The starting design was an antibody Fv set against a response regulator from Pseudomonadota, possibly just one domain of that protein.

Target sequence: MNATSSPRQDRIVVVDDDARIRDLLRRYLTQEGFDVLLAEDAKALARLQTRETIDLIVLDLMLPGKDGLSICR

Starting design: VH: QVQLLQSGAELVRPGSSVKISCKASGYTFTSHLIHWVKQRPGQGLEWIGQIDPSRGFTHYNGNFRDKATLTADKSSSTAYMHLSSLTSEDSAVYFCARLYTVKEDFDYWGQGTLVTVSA VL: DIQMTQSPASLSVSVGETVTITCRASENIDDELIWYQQKQGKSPQLLVYAASKLADGVPSRFSGSGSGTQYSLKINSLQSEDFGSYYCQHIENPPLTFGAGTKLEIK

Structure prediction before any mutation:
Amino acid sequence: MNATSSPRQDRIVVVDDDARIRDLLRRYLTQEGFDVLLAEDAKALARLQTRETIDLIVLDLMLPGKDGLSICR
Amino acid sequence: QVQLLQSGAELVRPGSSVKISCKASGYTFTSHLIHWVKQRPGQGLEWIGQIDPSRGFTHYNGNFRDKATLTADKSSSTAYMHLSSLTSEDSAVYFCARLYTVKEDFDYWGQGTLVTVSA
Amino acid sequence: DIQMTQSPASLSVSVGETVTITCRASENIDDELIWYQQKQGKSPQLLVYAASKLADGVPSRFSGSGSGTQYSLKINSLQSEDFGSYYCQHIENPPLTFGAGTKLEIK
């Protein structure tokens, strides 16, 4: 019996310094059934990592040259 | 009611290892981080590290990176800390804790596990 | 790593007095500071989070203040149940280091 693993929404952190991109991804991912957290930079991400369980990190515009999909390091 | 229940006291010899358990109840185990803290007798608190029990991601204090290994078993709602190559400096009370989060303004601590390393 | 310098290491005071404990962070921690109380033989307990917000059930004689690198915990009109040890901890980024602690003793 798996009583302690009640399904919860997977929690995704969107990391991007552009608030429009953060809001766009938040809306899209929320519609897809995820619990979404936002971070504007690496410092904000580090804070979240010490406080929240996180299943996936989506990095956009945090690295020189946008390298597409940087998922869960 | 949230509870973190730790395994009992350990008396061990130098050079050996020990594994301390921290069983969580009263909440969804995978929804909160578990932190581990050391307190030597009459001394202050020292953060060892944390584990995300959903994915097994860990962060360690550098002082403990070669000493402590954190794991979690989702099926038993239990977090573990393995301490290796024990010395007298490892004699301490060890706590597991579910600390403050952005969503909640309270914490829960285990009762502590005394480890005594005796030559 | 962010270092936390807590002072004083100990205080000997009487019931009814007001005490102030300080923590200095080696770099800005943006109010990501927690205060704990630990009574002899017990686990630590949350008193203050976000530098200045009282946890549920904490008496109003406790207050936290500060910003940047300088933070304080104040206990007004000390009660007999307030004796014990107090610790600050930053939670800005790992490692989440503690101050060395302040032992508050009855004079």
């Amino acid at each position: 019996m798996n009583a302690t693993s009640s399904p919860r929404q997977d929690r995704i952190v969107v990391v991007d310094d552009d608030a429009r991109i953060r809001d766009l991804l938040r809306r899209y991912l929320t519609q897809e059934g995820f619990d979404v957290l936002l971070a504007e930079d690496a410092k904000a991400l580090a804070r979240l990592q010490t406080r929240e369980t996180i299943d996936l990190i989506v990095l956009d515009l945090m690295l020189p040259g946008k390298d597409g999909l940087s998922i869960c390091r | 009611q949230v509870q973190l229940l730790q395994s009992g006291a350990e008396l061990v010899r130098p050079g050996s290892s020990v594994k301390i358990s921290c069983k969580a109840s009263g909440y969804t185990f995978t929804s909160h981080l578990i932190h581990w803290v050391k307190q030597r007798p009459g001394q202050g608190l020292e953060w060892i590290g944390q584990i995300d029990p959903s994915r097994g991601f860990t962060h360690y204090n550098g002082n403990f990176r070669d000493k402590a290994t954190l794991t979690a078993d989702k099926s038993s709602s239990t977090a573990y800390m393995h301490l290796s190559s024990l010395t007298s400096e490892d004699s301490a009370v060890y706590f597991c804790a579910r600390l403050y989060t952005v969503k909640e303004d309270f914490d829960y601590w285990g009762q502590g596990t005394l480890v005594t390393v005796s030559a | 790593d962010i270092q936390m310098t807590q002072s004083p290491a100990s205080l000997s005071v009487s019931v009814g007095e007001t005490v102030t404990i300080t923590c200095r962070a080696s770099e800005n921690i943006d109010d990501e500071l927690i205060w704990y109380q630990q009574k002899q033989g017990k686990s630590p307990q949350l008193l203050v989070y976000a530098a200045s917000k009282l946890a549920d059930g904490v008496p109003s004689r406790f207050s936290g203040s500060g910003s940047g690198t300088q933070y304080s915990l104040k206990i007004n009109s000390l009660q007999s149940e307030d004796f014990g040890s107090y610790y600050c901890q930053h939670i800005e980024n790992p490692p989440l280091t503690f101050g060395a602690g302040t032992k508050l003793e009855i004079k």

Residues are numbered sequentially along each chain, not by an antibody convention. All structures and binding effects here came from computation rather than measurement.

The Fv sat across a target helix and the loop after it. On the helix, light-chain Asp30, Glu32 and Glu92 formed salt bridges with the basic patch of Lys43, Arg47 and Arg51, while light-chain Pro94 and Leu96 covered Thr50. Heavy-chain Leu33 lay along target Thr50 to Thr53, CDR-H3 held Glu52, and CDR-H2 followed the loop out to Asp55.

## Trial 1

The first trial combined heavy-chain D52N + light-chain I91D. Asp52 had rested against target Thr53 and hydrogen-bonded to the Ile54 backbone, while Ile91 had leaned on Arg51 and made a backbone hydrogen bond to it. Predicted affinity increased, and this design became the incumbent.

Asn52 kept the old contacts, and Asp91 formed a salt bridge with Arg51. The new charge pair may have helped, as may removing a negative charge near target Asp55, but the two effects could not be separated.

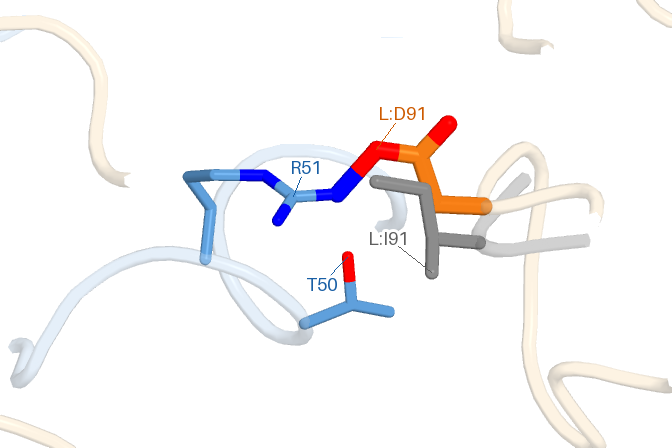
Light-chain I91D beside target Thr50 and Arg51, with the old side chain gray, the new one orange and target residues blue. Here and below, any dashes link polar atoms that lie close in one sampled model; some don't hold up in repeat predictions, and the text doesn't count them.

## Trial 2

Heavy-chain D107A removed a CDR-H3 carboxylate that had no lasting contact with the target. The variant came out behind in the prediction and was dropped. Ala107 made no contact either, and a salt bridge gained between heavy-chain Arg55 and target Asp10 did not explain the decline. The aspartate may have supported the loop's shape.

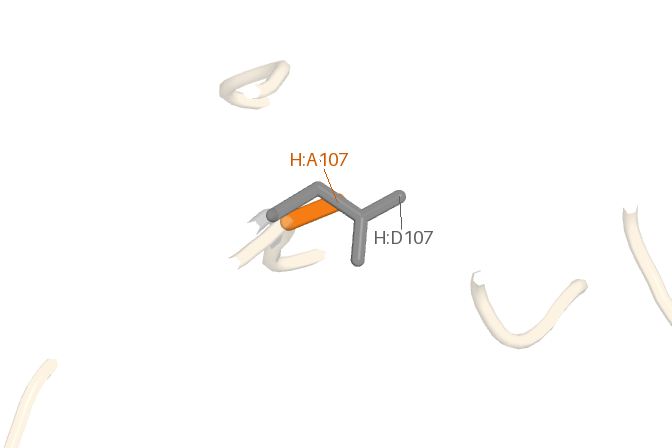
Heavy-chain D107A, with no target residue near enough to draw.

## Trial 3

Next came heavy-chain N52D + L99Y + light-chain E92K. Asn52 had contacted target Thr53 and Ile54, Leu99 had stayed clear of the target, and Glu92 had paired with Lys43 and Arg47. Predicted affinity decreased, so the incumbent stayed.

The variant could not be placed reliably on the target. Lysine facing a basic patch would probably be repelled, and tyrosine might have crowded the base of CDR-H3, but no single replacement could be blamed.

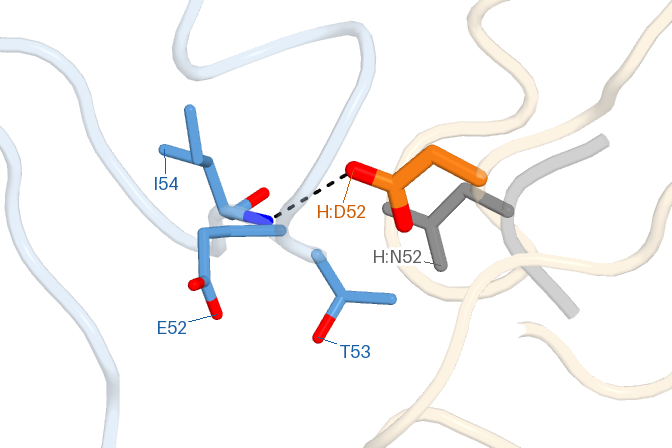
Heavy-chain N52D beside target Glu52, Thr53 and Ile54.

## Trial 4

This trial joined heavy-chain H32Y + K103E + light-chain P94L. His32 had grazed target Thr53, Lys103 had formed a salt bridge with Asp35, and Pro94 had lain against Thr50. The combination came out far ahead in the prediction and became the incumbent.

Tyr32 still only grazed Thr53, Glu103 gave up the salt bridge and brushed Glu52, and Leu94 stayed on Thr50. Elsewhere, heavy-chain Asn52 and Phe57 engaged target Asp55 and heavy-chain Arg55 reached Asp10, while some heavy-chain contacts with Thr50 and Arg51 disappeared. A better seating of CDR-H2 may account for the gain, though which replacement caused it was unresolved.

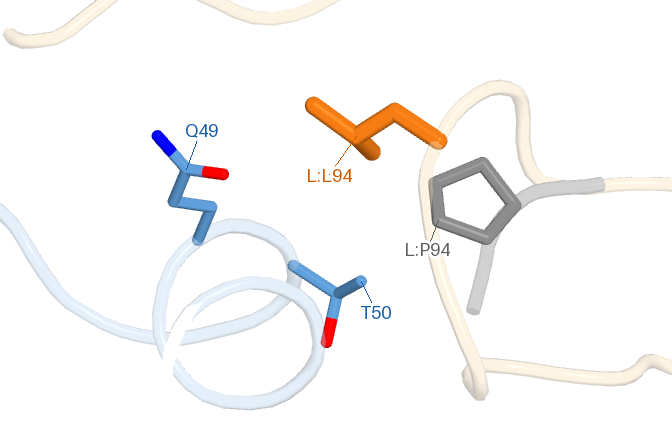
Light-chain P94L beside target Gln49 and Thr50.

## Trial 5

In heavy-chain V102L + light-chain N93Q, both side chains grew. Val102 had held target Glu52 through packing and a backbone hydrogen bond, and Asn93 had skimmed Ala46 and Thr50. Predicted affinity was essentially unchanged, and neither was kept. Leu102 retained Glu52 and reached Leu48, while Gln93 remained marginal, so the extra reach apparently added little.

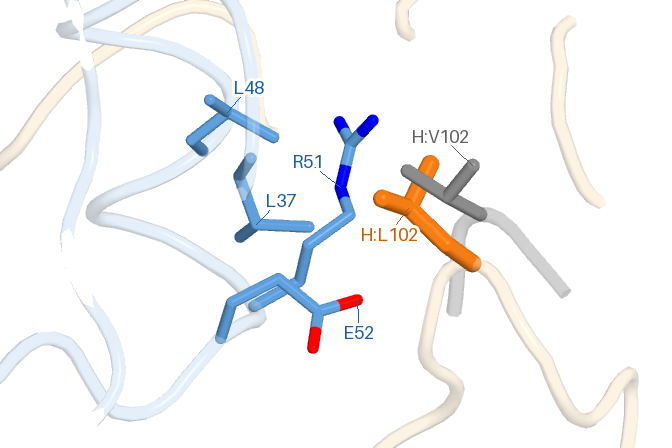
Heavy-chain V102L among target Leu37, Leu48, Arg51 and Glu52.

## Trial 6

Heavy-chain F106R exchanged an aromatic CDR-H3 residue, not in regular contact with the target, for a charged one. The variant came out level with the incumbent, which stayed. Arg106 found no target partner, which probably explains the indifference.

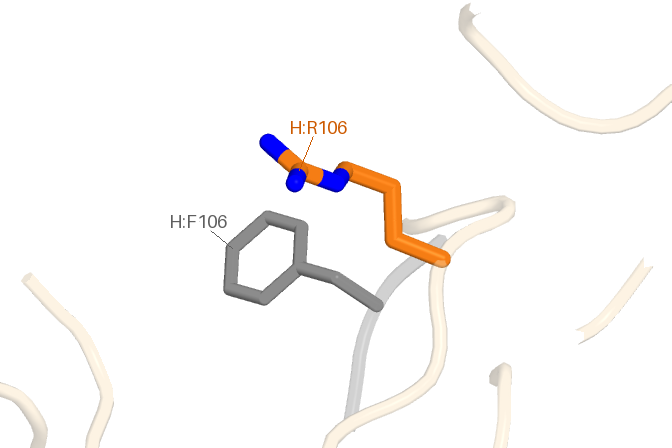
Heavy-chain F106R, with no target residue within drawing range.

## Trial 7

Heavy-chain L99G removed the side chain of Leu99, which had no persistent target contact. Predicted affinity decreased sharply, and the replacement was discarded.

No dependable binding arrangement emerged. Since the variant containing Tyr99 had also lost its placement, leucine may have been the right size to brace CDR-H3 from within. Glycine would leave a gap and loosen the backbone.

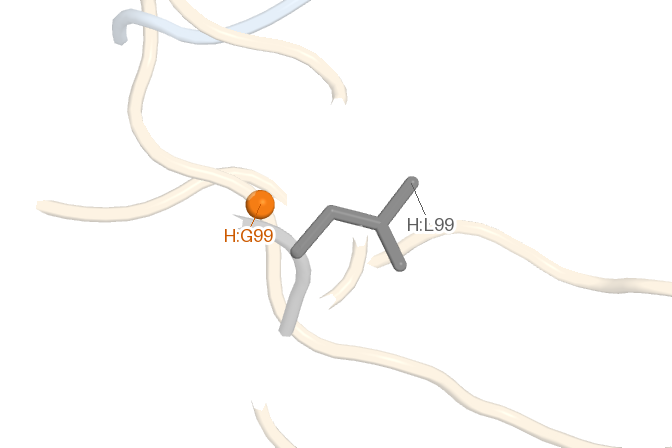
Heavy-chain L99G laid onto the incumbent's pose, with no target residue close enough to show.

## Trial 8

Heavy-chain N52S shortened a residue that had lain against target Thr53 and hydrogen-bonded to Asp55 and the Ile54 backbone. The prediction was about even, and Asn52 stayed.

Ser52 merely brushed Thr53, and heavy-chain Ser31 lost its backbone hydrogen bond to that residue. A new hydrogen bond from heavy-chain Tyr100 to target Arg51 may have compensated, or the lost bonds may have been worth little.

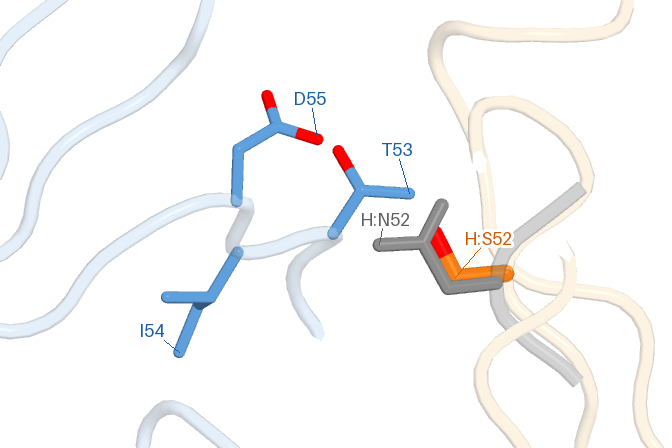
Heavy-chain N52S beside target Thr53, Ile54 and Asp55.

## Trial 9

Heavy-chain G26A added a methyl group at a CDR-H1 position that had not engaged the target. Predicted affinity hardly moved, and glycine was retained. Ala26 just reached Met1 at the target's N-terminus, probably too lightly to matter.

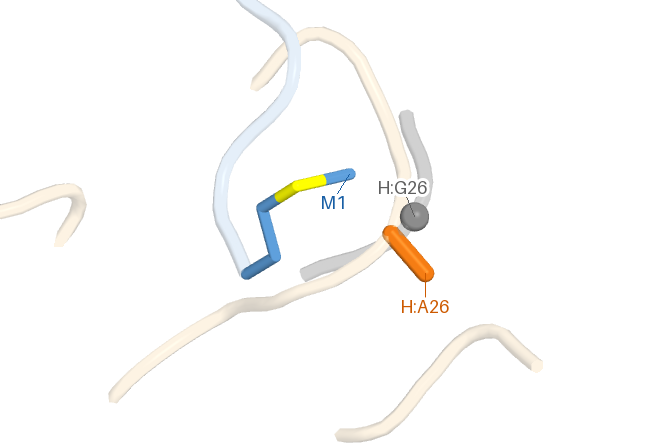
Heavy-chain G26A near target Met1.

## Trial 10

The replacements were heavy-chain R55K + light-chain E92Q + L96K. Arg55 had formed salt bridges with target Asp10 and Asp55, Glu92 had paired with Arg47, and Leu96 had covered Thr50. The variant came out neither ahead nor behind in the prediction and was set aside.

Lys55 kept the Asp10 bridge but only rested against Asp55. Gln92 hydrogen-bonded to Arg47, and Lys96 stayed against Thr50 while bonding to its backbone. Light-chain Asp91 lost its Arg51 bridge and Thr50 hydrogen bond. The new hydrogen bonds may have offset the lost charge pairs.

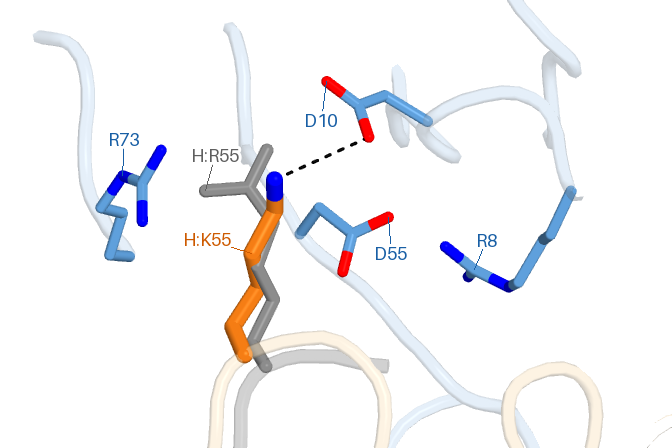
Heavy-chain R55K with target Arg8, Asp10, Asp55 and Arg73.

## Trial 11

Heavy-chain T30S trimmed a side chain in glancing contact with target Arg8 and Thr53. Predicted affinity held steady, as did the incumbent. Ser30 made a backbone hydrogen bond to Arg8, perhaps too exposed to gain much over bonding with water.

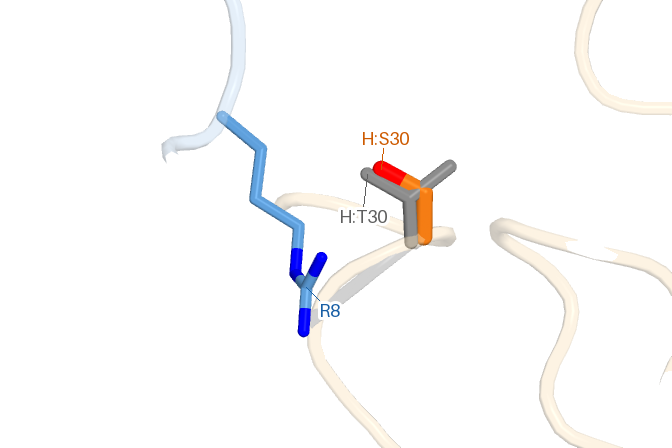
Heavy-chain T30S beside target Arg8.

## Trial 12

Heavy-chain F57L was paired with light-chain D91E, giving F57L + D91E. Phe57 had lain against target Asp55, while Asp91 had made backbone hydrogen bonds to Thr50 and Arg51 and a salt bridge with Arg51. The pair came out behind in the prediction and was not kept.

Leu57 lost Asp55 and only skimmed Ile54. Glu91 preserved the salt bridge but not the backbone bonds. Losing the ring's broad surface could have mattered, as could the longer acid displacing the backbone.

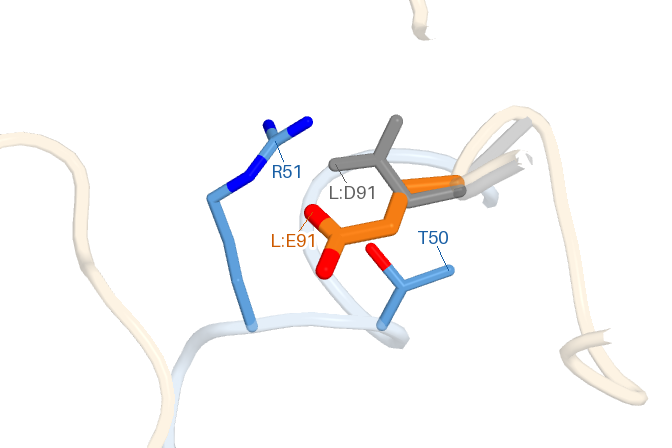
Light-chain D91E beside target Thr50 and Arg51.

## Trial 13

Heavy-chain Y27F removed the hydroxyl from a residue that had grazed target Thr4. The prediction showed no real change, and tyrosine stayed. Phe27 grazed Ser5 instead, suggesting that the hydroxyl contributed little.

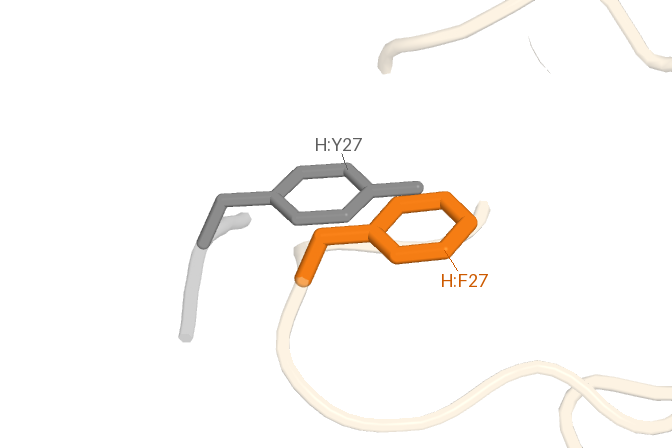
Heavy-chain Y27F, with no target residue close enough to appear.

## Trial 14

Heavy-chain T28L put a larger hydrophobic side chain where threonine had brushed target Thr4 and Ser6. The variant tied with the incumbent in the prediction and was not adopted. Leu28 settled against Arg8, but packing at this edge of the site apparently earned little.

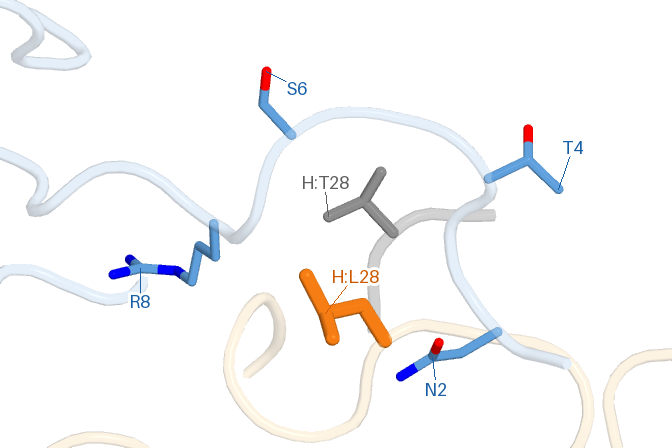
Heavy-chain T28L with target Asn2, Thr4, Ser6 and Arg8.

## Trial 15

Heavy-chain Y32H + D105P + light-chain D91I restored two starting residues and added a proline. Tyr32 had grazed target Thr53, Asp105 had made no sustained contact, and Asp91 had bonded to Thr50 and Arg51. Predicted affinity stayed about the same, leaving the incumbent in place.

His32 still grazed Thr53, and Pro105 stayed off the target. Ile91 kept the backbone hydrogen bonds and traded the salt bridge for packing against Arg51. Heavy-chain Thr101 also met Arg51, while Val102 released Glu52. In this combination, neither Tyr32 nor the charge of Asp91 seemed essential.

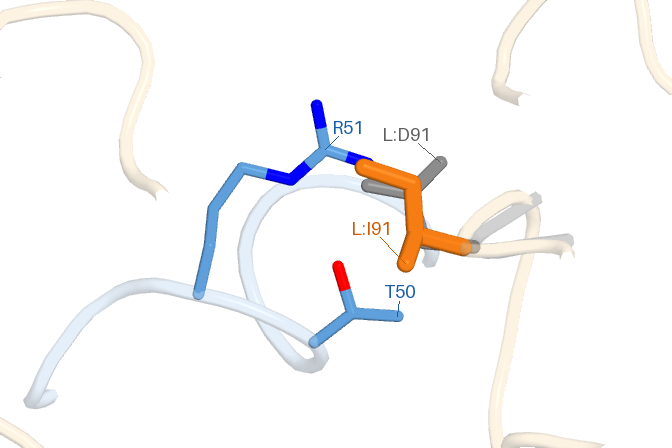
Light-chain D91I beside target Thr50 and Arg51.

## Trial 16

Heavy-chain Y100P replaced a CDR-H3 tyrosine that had only light contact with target Arg51. Predicted affinity increased, and the variant became the incumbent. Pro100 touched Arg51 just as lightly, so the contacts did not explain the gain. Proline restricts the backbone and may have steadied the loop in its bound shape.

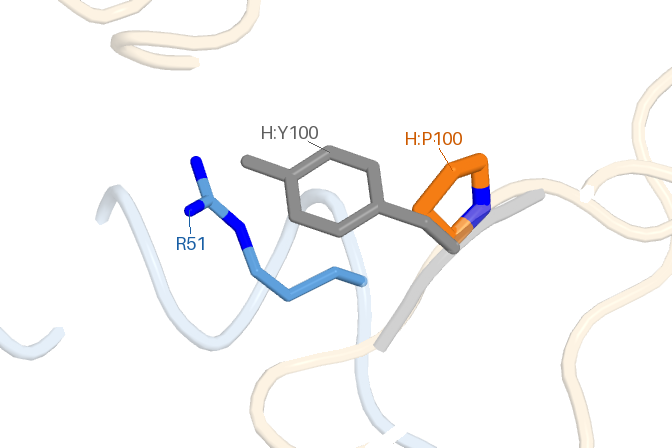
Heavy-chain Y100P near target Arg51.

## The resulting design

The best design carried heavy-chain H32Y + D52N + Y100P + K103E and light-chain I91D + P94L. It came out far ahead of the start in the prediction, with a confidently modelled interface.

Final design: VH: QVQLLQSGAELVRPGSSVKISCKASGYTFTSYLIHWVKQRPGQGLEWIGQINPSRGFTHYNGNFRDKATLTADKSSSTAYMHLSSLTSEDSAVYFCARLPTVEEDFDYWGQGTLVTVSA VL: DIQMTQSPASLSVSVGETVTITCRASENIDDELIWYQQKQGKSPQLLVYAASKLADGVPSRFSGSGSGTQYSLKINSLQSEDFGSYYCQHDENLPLTFGAGTKLEIK

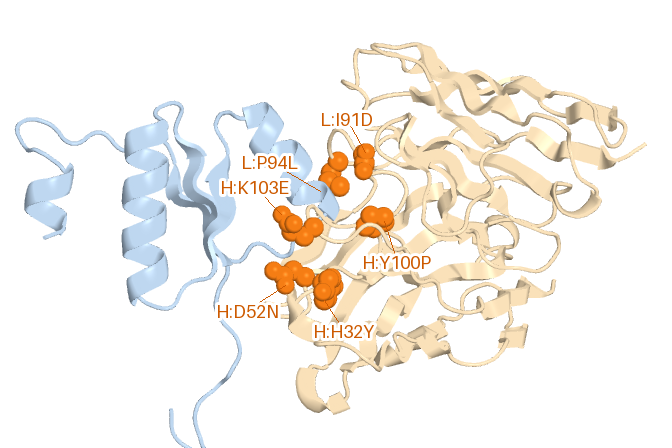
The whole final complex, with the target pale blue, the binder pale orange and side chains differing from the start as orange spheres.

## What this target wants

On the helix, the predictions favored acidic light-chain residues at 30, 32 and 92 facing target Lys43, Arg47 and Arg51, with leucines at 94 and 96 over Thr50. Light-chain position 91 accepted aspartate or isoleucine, and its backbone hydrogen bonds may have mattered more than its charge.

Along the target loop, the favored design placed heavy-chain Leu33 and Val102 against Arg51 and Glu52, a small neutral polar residue at heavy-chain 52 beside Thr53, and heavy-chain Arg55 and Phe57 against Asp55. Within CDR-H3, the predictions favored Leu99, Pro100 and Asp107, probably for loop shape.

They argued against glycine at heavy-chain 99 and alanine at 107. Heavy-chain Tyr99 or Leu57 and light-chain Lys92 or Glu91 were also suspect, though each was tried only in combination. Extra contacts with the target's N-terminal stretch brought no predicted benefit.